A tyrosine on one of the target's helices meets the very end of the binder, touching a leucine and hydrogen bonding to the backbone of the terminal proline. The target is a bacterial gamma-glutamylcyclotransferase AIG2-like domain-containing protein, and its partner is a 93-residue minibinder. Every structure and binding effect described here is computed, not measured.

Target sequence: MDNSNQRLNDVFFYGLYMDEEILKNKNVEPRNKRVAFANDYQLRIGNMATLLRKKDSQAYGLVYSLTHDEIDTLYKKSGLTDYISESILVELDDGSKIATLCCILLNEPSSSESNPEYFKKLKLCMESYNLPLPTTV

Starting binder: QSPKELLQEVLKDLLDELAKKVSKEEAAPAVKILKKAQKEVKKAKSDEEVMEVFDEMGEDIRAITKEGKLSKGVTQIAQEAFAKYREAVGNLP

Folding the sequences together gives this model.
Amino acid sequence: MDNSNQRLNDVFFYGLYMDEEILKNKNVEPRNKRVAFANDYQLRIGNMATLLRKKDSQAYGLVYSLTHDEIDTLYKKSGLTDYISESILVELDDGSKIATLCCILLNEPSSSESNPEYFKKLKLCMESYNLPLPTTV
Amino acid sequence: QSPKELLQEVLKDLLDELAKKVSKEEAAPAVKILKKAQKEVKKAKSDEEVMEVFDEMGEDIRAITKEGKLSKGVTQIAQEAFAKYREAVGNLP
Repeated sequence: MDNSNQRLNDVFFYGLYMDEEILKNKNVEPRNKRVAFANDYQLRIGNMATLLRKKDSQAYGLVYSLTHDEIDTLYKKSGLTDYISESILVELDDGSKIATLCCILLNEPSSSESNPEYFKKLKLCMESYNLPLPTTV
Repeated sequence: QSPKELLQEVLKDLLDELAKKVSKEEAAPAVKILKKAQKEVKKAKSDEEVMEVFDEMGEDIRAITKEGKLSKGVTQIAQEAFAKYREAVGNLP
């Protein structure tokens, strides 16, 4: 028995997919919104956004509960096969910690990659959610 | 601009950039995939079909990169263009 369409998975979003309007436009329902951060991860915005392991760094974002089909919609149909799903422990506002699914790039962006327009949009998005503004290289 | 028009524009600009910056021999494996995508996007009848073309093209580029048939420079140029398209249509995570 597989109830994947009915089961919800906690997904941590650190990039533009945290934006509820983007998710809803993709027929994804962002349930159970929670502010969260991942300890020992740093946001990296190359051509595309990812998290890198970095001691004493934090990456802020939002957790939503999504079905497996919704997660596939976000990552399967958009040529995003360079992303892999990892289990990342995040801390919520109440200090509790939960395991989340988090899609990060398999290969780190090269040092020459950048995307200033993405960073500008992400800052506005995170500000609208009252999150700490992102720092990135 | 529609997702179809945007992809057509991105593909044209990418092919032009490769022609300017990379030898014909070095670019050829990518050009073959990109020209196939140009033909397929022209036939697409919905935004969903356009995204299917984009996804297939991206998979094909990654495959030949993994096989060692595409230089780092060509791969970088293509991936920058793909990110630009994803951003324009709201598919950049």

Each design is built on and compared with the template, the best design so far, which at first is the starting binder.

G90Y, in the binder's C-terminal loop, is disfavored by the calculation. The backbone of Gly90 hydrogen bonds to the target's Lys26, whereas the tyrosine design cannot be placed reliably. Glycine may allow a bend that larger residues resist.

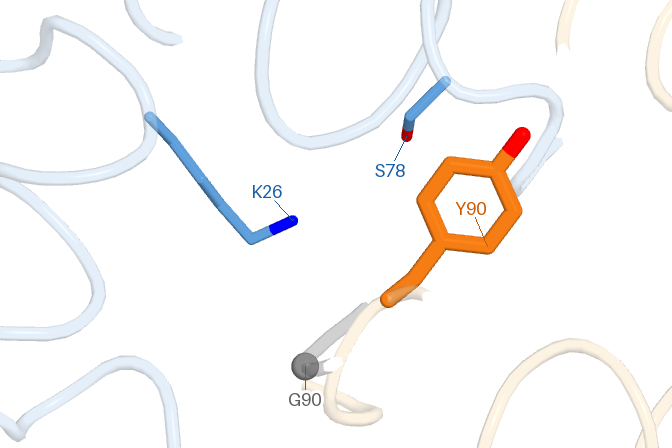
G90Y near target Lys26 and Ser78, with the old residue in gray, the new one in orange and target residues in blue. Dashes in these pictures mark polar contacts in a single prediction; the description keeps to bonds found in a majority of the models.

P93S is expected to give a weaker binder. The binder's Pro93 nestles against target Tyr17, Tyr75, Leu80 and Tyr83, and its backbone bonds to Tyr118, that helical tyrosine. Serine yields no dependable pose, plausibly because a small polar side chain is a poor partner for this largely aromatic pocket.

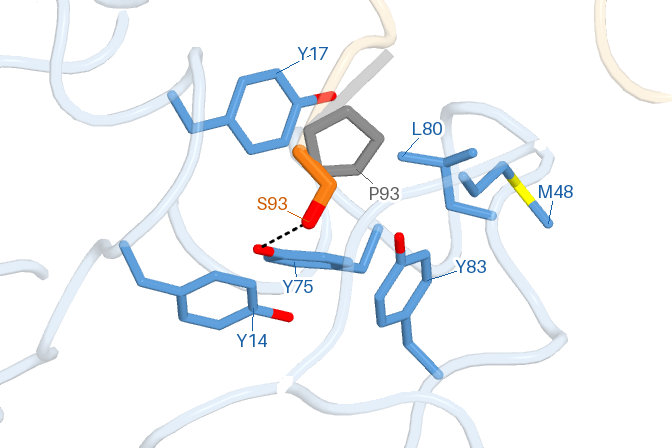
P93S among target Tyr17, Tyr75, Leu80 and Tyr83.

The calculation also disfavors R62Y, on binder helix 3. Arg62 hydrogen bonds to the target's Thr81 and forms a salt bridge with its Asp82. Tyrosine leaves the binding mode uncertain, and the missing positive charge is a likely reason.

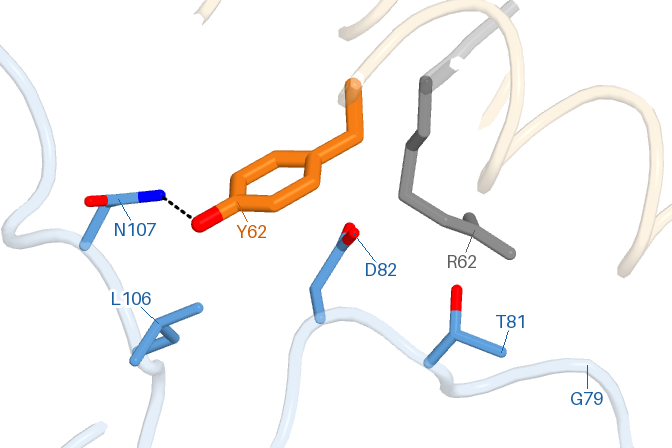
R62Y beside target Gly79, Thr81 and Asp82.

R86T, on binder helix 4, leaves predicted binding about unchanged, so the template stays. Arg86 lies against target Met48 and Leu80 and bonds to the backbone of Gly79, while threonine makes no lasting contact. The binder shifts, losing contacts that include its Glu87 salt bridge to target Lys121, but brings its own Ile61, Gln79 and Phe82 onto target Leu80. These gains may offset the losses.

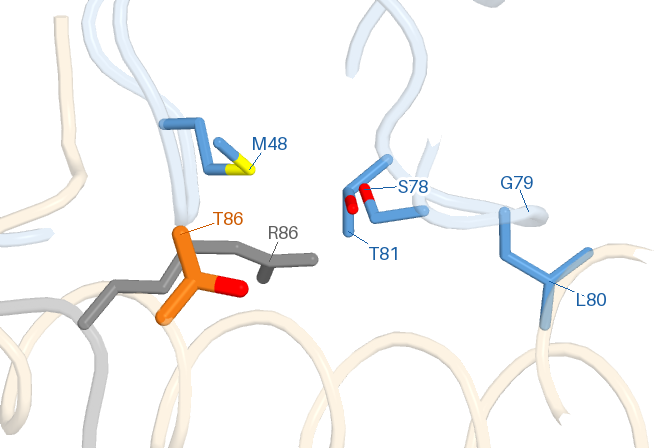
R86T near target Met48, Gly79 and Leu80.

With D55W, on helix 3, the design is expected to be a weaker binder. The binder's Asp55 rests on Gly79 in a target loop, and no convincing arrangement emerges with tryptophan. Its large ring system may not fit so close to the target's backbone.

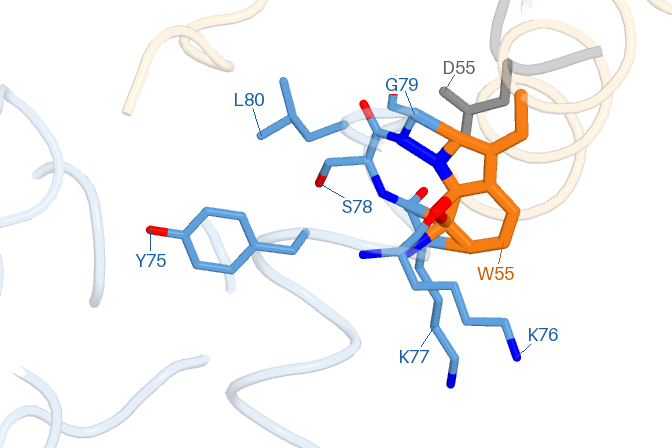
D55W beside target Lys77, Ser78, Gly79 and Leu80.

D55V is favored by the calculation and becomes the template. Valine touches target Gly79 just as aspartate does, while binder Arg86 loses its contact with target Met48, so the contacts alone do not explain the gain. A compact, uncharged side chain may be easier to bury here than either a carboxylate or a bulky ring.

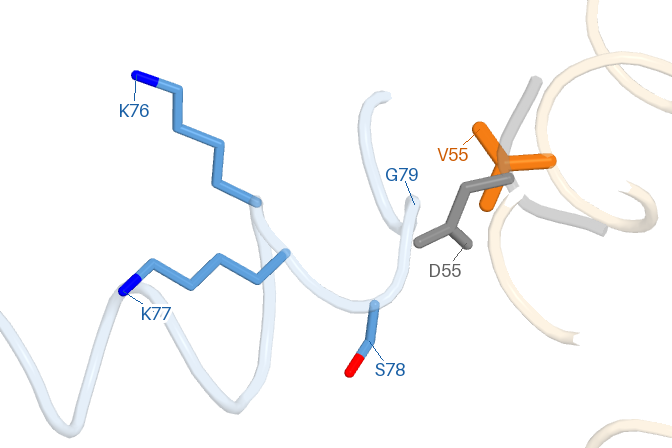
D55V beside target Lys77, Ser78 and Gly79.

R62K is expected to make a stronger binder and is carried forward too. Arginine's salt bridge to target Asp82 gives way to a hydrogen bond from lysine to the backbone of target Thr81. The binder's Phe54, Glu59 and Ala83 gain contacts with target Gly79, Thr81 and Met48, respectively, while its Val55 leaves Gly79 and its Glu87 parts from target Lys121. Unlike tyrosine, lysine keeps the positive charge, and its smaller tip may let the helix settle more comfortably.

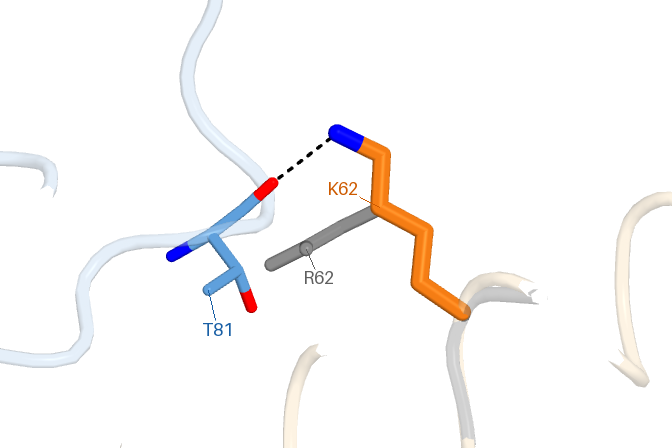
R62K at target Thr81, with the old binder laid onto the new pose.

The combination of T75N, R86A and E87V, all on helix 4, is favored and becomes the new template. Binder position 75 has no stable contact before or after. Ala86 still touches target Leu80 but gives up arginine's interactions with Met48, Gly79 and Asp82. Where Glu87 only grazes target Asn115 and Glu117, Val87 sits against Glu117 and Tyr118 and bonds through its backbone to Lys121.

The binder also moves, so that its Phe54 meets target Leu80, its Val55 meets target Ser78 and its Glu59 bonds to the backbone of target Gly79, replacing some earlier helix 3 contacts. Removing a negative charge beside the target's Glu117 could help, but no mutation can be credited individually.

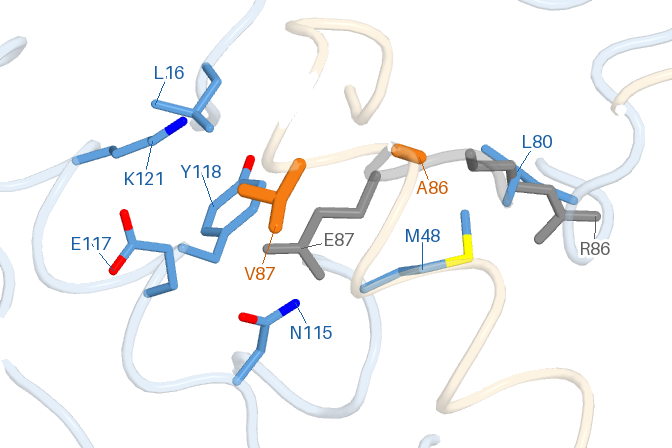
E87V and R86A near target Met48, Leu80, Glu117, Tyr118 and Lys121.

The combination of F54Q, Q79M and N91H is strongly disfavored. In the template, binder Phe54 leans on target Leu80, and binder Gln79 only brushes the target. Asn91, in the binder's loop, hydrogen bonds to target Lys26 and, through its backbone, to Tyr17. The new design finds no reliable placement. Lost nonpolar packing or lost hydrogen bonding could be responsible, but the effects cannot be separated.

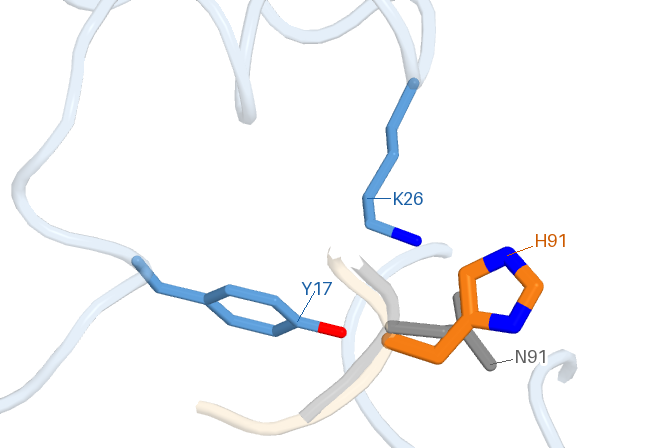
N91H beside target Tyr17 and Lys26.

L92V, in the same loop, is expected to weaken binding. Leu92 spans the target's Met48 and Tyr118, whereas valine keeps Tyr118 and touches Leu16 in place of Met48. New contacts appear elsewhere, but helix 3 loses others, including that of binder Phe54 with target Leu80. The shorter side chain seems to lack the necessary reach.

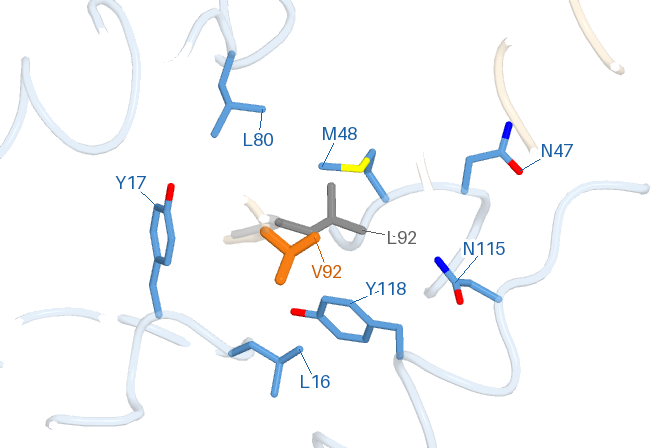
L92V among target Leu16, Met48 and Tyr118.

L92F is expected to give a much weaker binder. Phenylalanine keeps target Met48 but exchanges Tyr118 for Leu80. Taken with valine, this suggests that leucine has a shape suited to touching Met48 and Tyr118 together, and that being nonpolar is not enough.

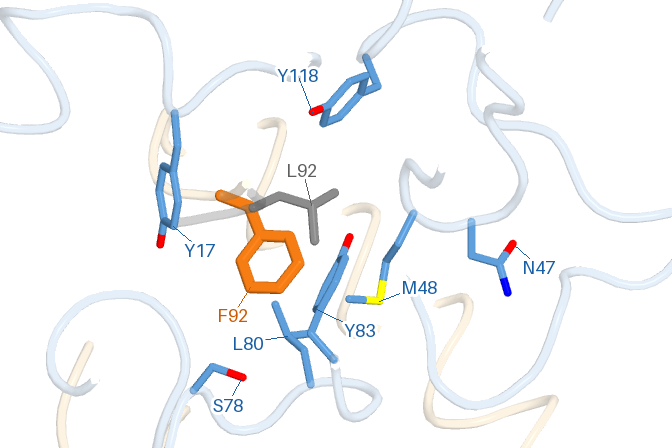
L92F among target Met48, Leu80 and Tyr118.

The calculation strongly disfavors A83R, on helix 4. Ala83 sits against target Asn47. Arginine instead reaches the target's Met48 and Leu105, forms salt bridges with Asp82 and Glu113, and bonds to the backbone of Asn107. However, the binder shifts, helix 3 loses contacts with the target loop, and binder Glu80 comes close to the similarly charged target Glu113. The attractive new interactions apparently cannot repay this disruption.

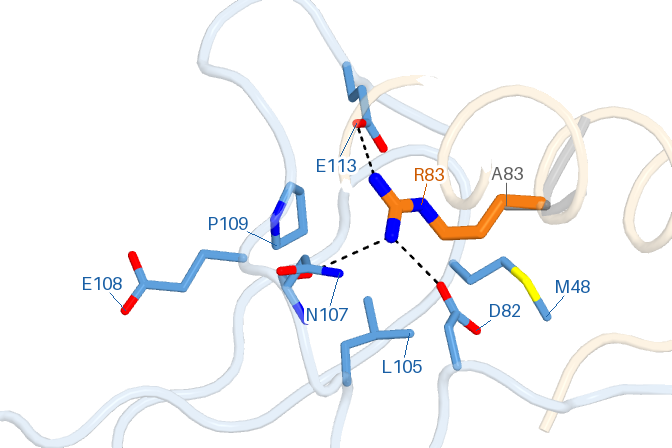
A83R near target Met48, Asp82, Leu105, Asn107 and Glu113, with the old binder laid onto the new pose.

P93F is disfavored. In this template, binder Pro93 touches the target's Tyr17, Tyr75 and Tyr83. Phenylalanine keeps the backbone bond to target Tyr118 but trades Tyr17 for Met48, suggesting that a flat aromatic ring fits the tyrosine pocket less well than proline's compact one.

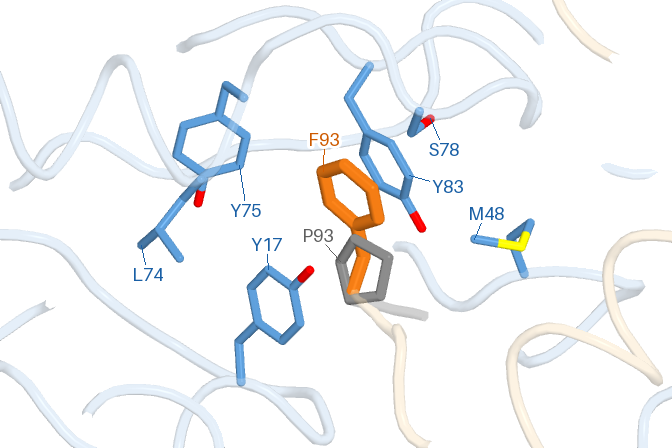
P93F among target Tyr17, Met48, Tyr75 and Tyr83.

With P93M, the design is expected to be a far weaker binder. Proline's seat among the target tyrosines gives way to a pose too uncertain to interpret. Methionine's flexibility may be costly where proline restrains the backbone.

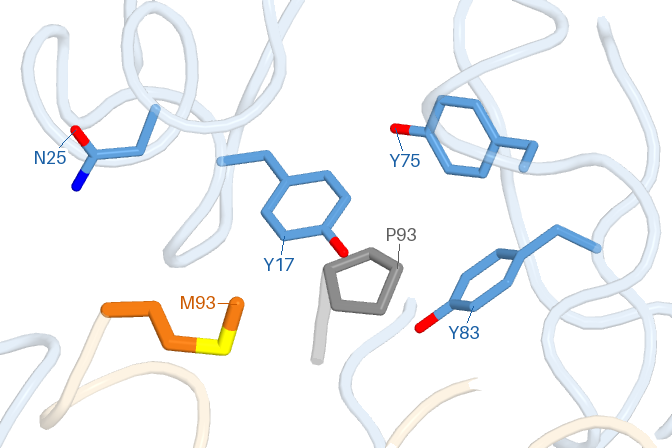
P93M near target Tyr17, Tyr75 and Tyr83, with the variant laid onto the earlier design's pose.

P93L is heavily disfavored by the calculation. Leucine retains target Tyr17, Tyr83 and the bond to Tyr118, and adds Met48 and Leu80, but loses Tyr75. The binder's neighboring Leu92 also loses both Met48 and Tyr118, so the adjacent leucines may be competing for space.

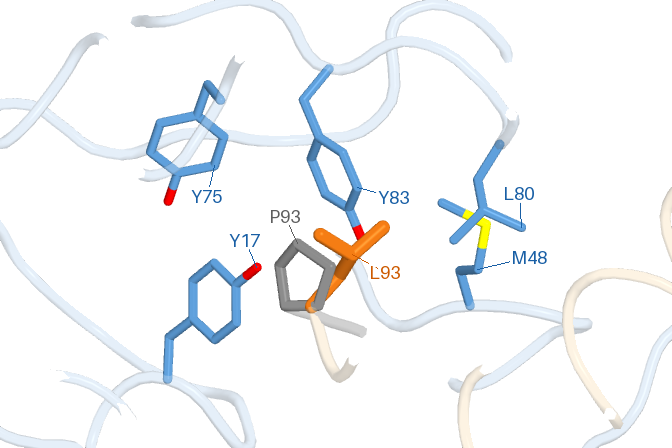
P93L among target Tyr17, Met48, Tyr75, Leu80 and Tyr83.

Much weaker binding is also expected from P93Y. The new tyrosine keeps target Tyr17, Tyr83 and the bond to Tyr118, but contacts Cys103 instead of Tyr75. An added hydrogen bond from binder Asn91 to target Tyr17 does not compensate. Since phenylalanine costs less, the extra hydroxyl may be hard to accommodate in the pocket.

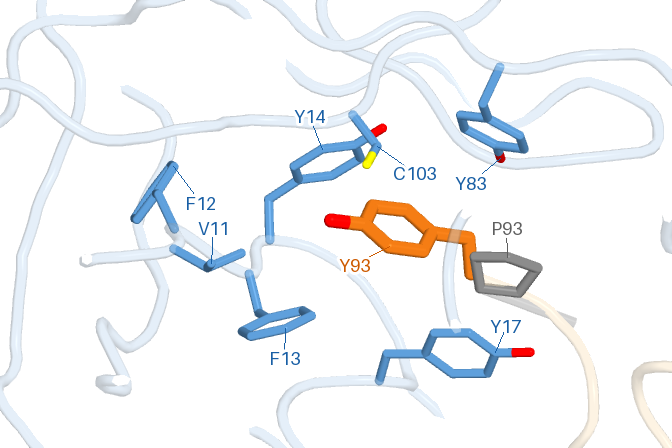
P93Y among target Tyr17, Tyr83 and Cys103.

The best design overall carries D55V, R62K, T75N, R86A and E87V. It is expected to be a much stronger binder than the starting sequence, and its interface is modelled with confidence.

Best design: QSPKELLQEVLKDLLDELAKKVSKEEAAPAVKILKKAQKEVKKAKSDEEVMEVFVEMGEDIKAITKEGKLSKGVNQIAQEAFAKYAVAVGNLP

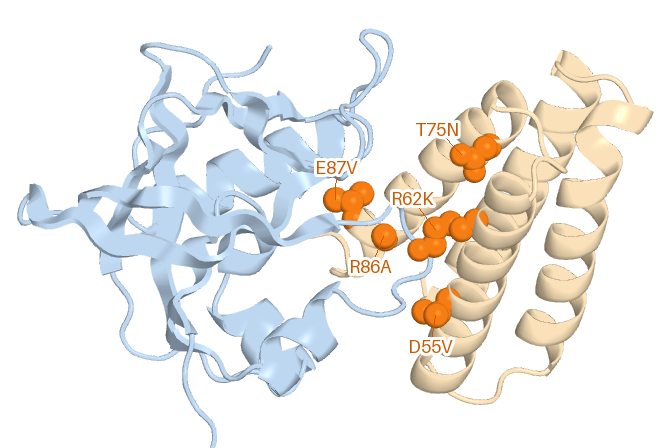
The whole final complex, with the target in pale blue, the binder in pale orange and side chains that differ from the start as orange spheres.

Against this target, the predictions favor a closely fitted terminal loop on the binder: Pro93 among target Tyr17, Tyr75 and Tyr83, Leu92 across target Met48 and Tyr118, and glycine over tyrosine at position 90. Binder Asn91 supplies hydrogen bonds to target Tyr17 and Lys26, although its role is not tested alone.

On binder helix 3, they favor a compact nonpolar residue at 55 and lysine at 62, which in the best design pairs with target Asp82 and bonds to the backbone of target Leu80. The binder's Phe54 and Glu59 engage the same target loop. On helix 4, they favor alanine at 83 against target Asn47 and, as part of a combined change, small nonpolar residues at 86 and 87. They argue against bulky side chains at binder positions 55, 83 and 90, against exchanging the charge at 62 for an aromatic ring, and against replacing Leu92 or Pro93, even when the replacement offers new contacts.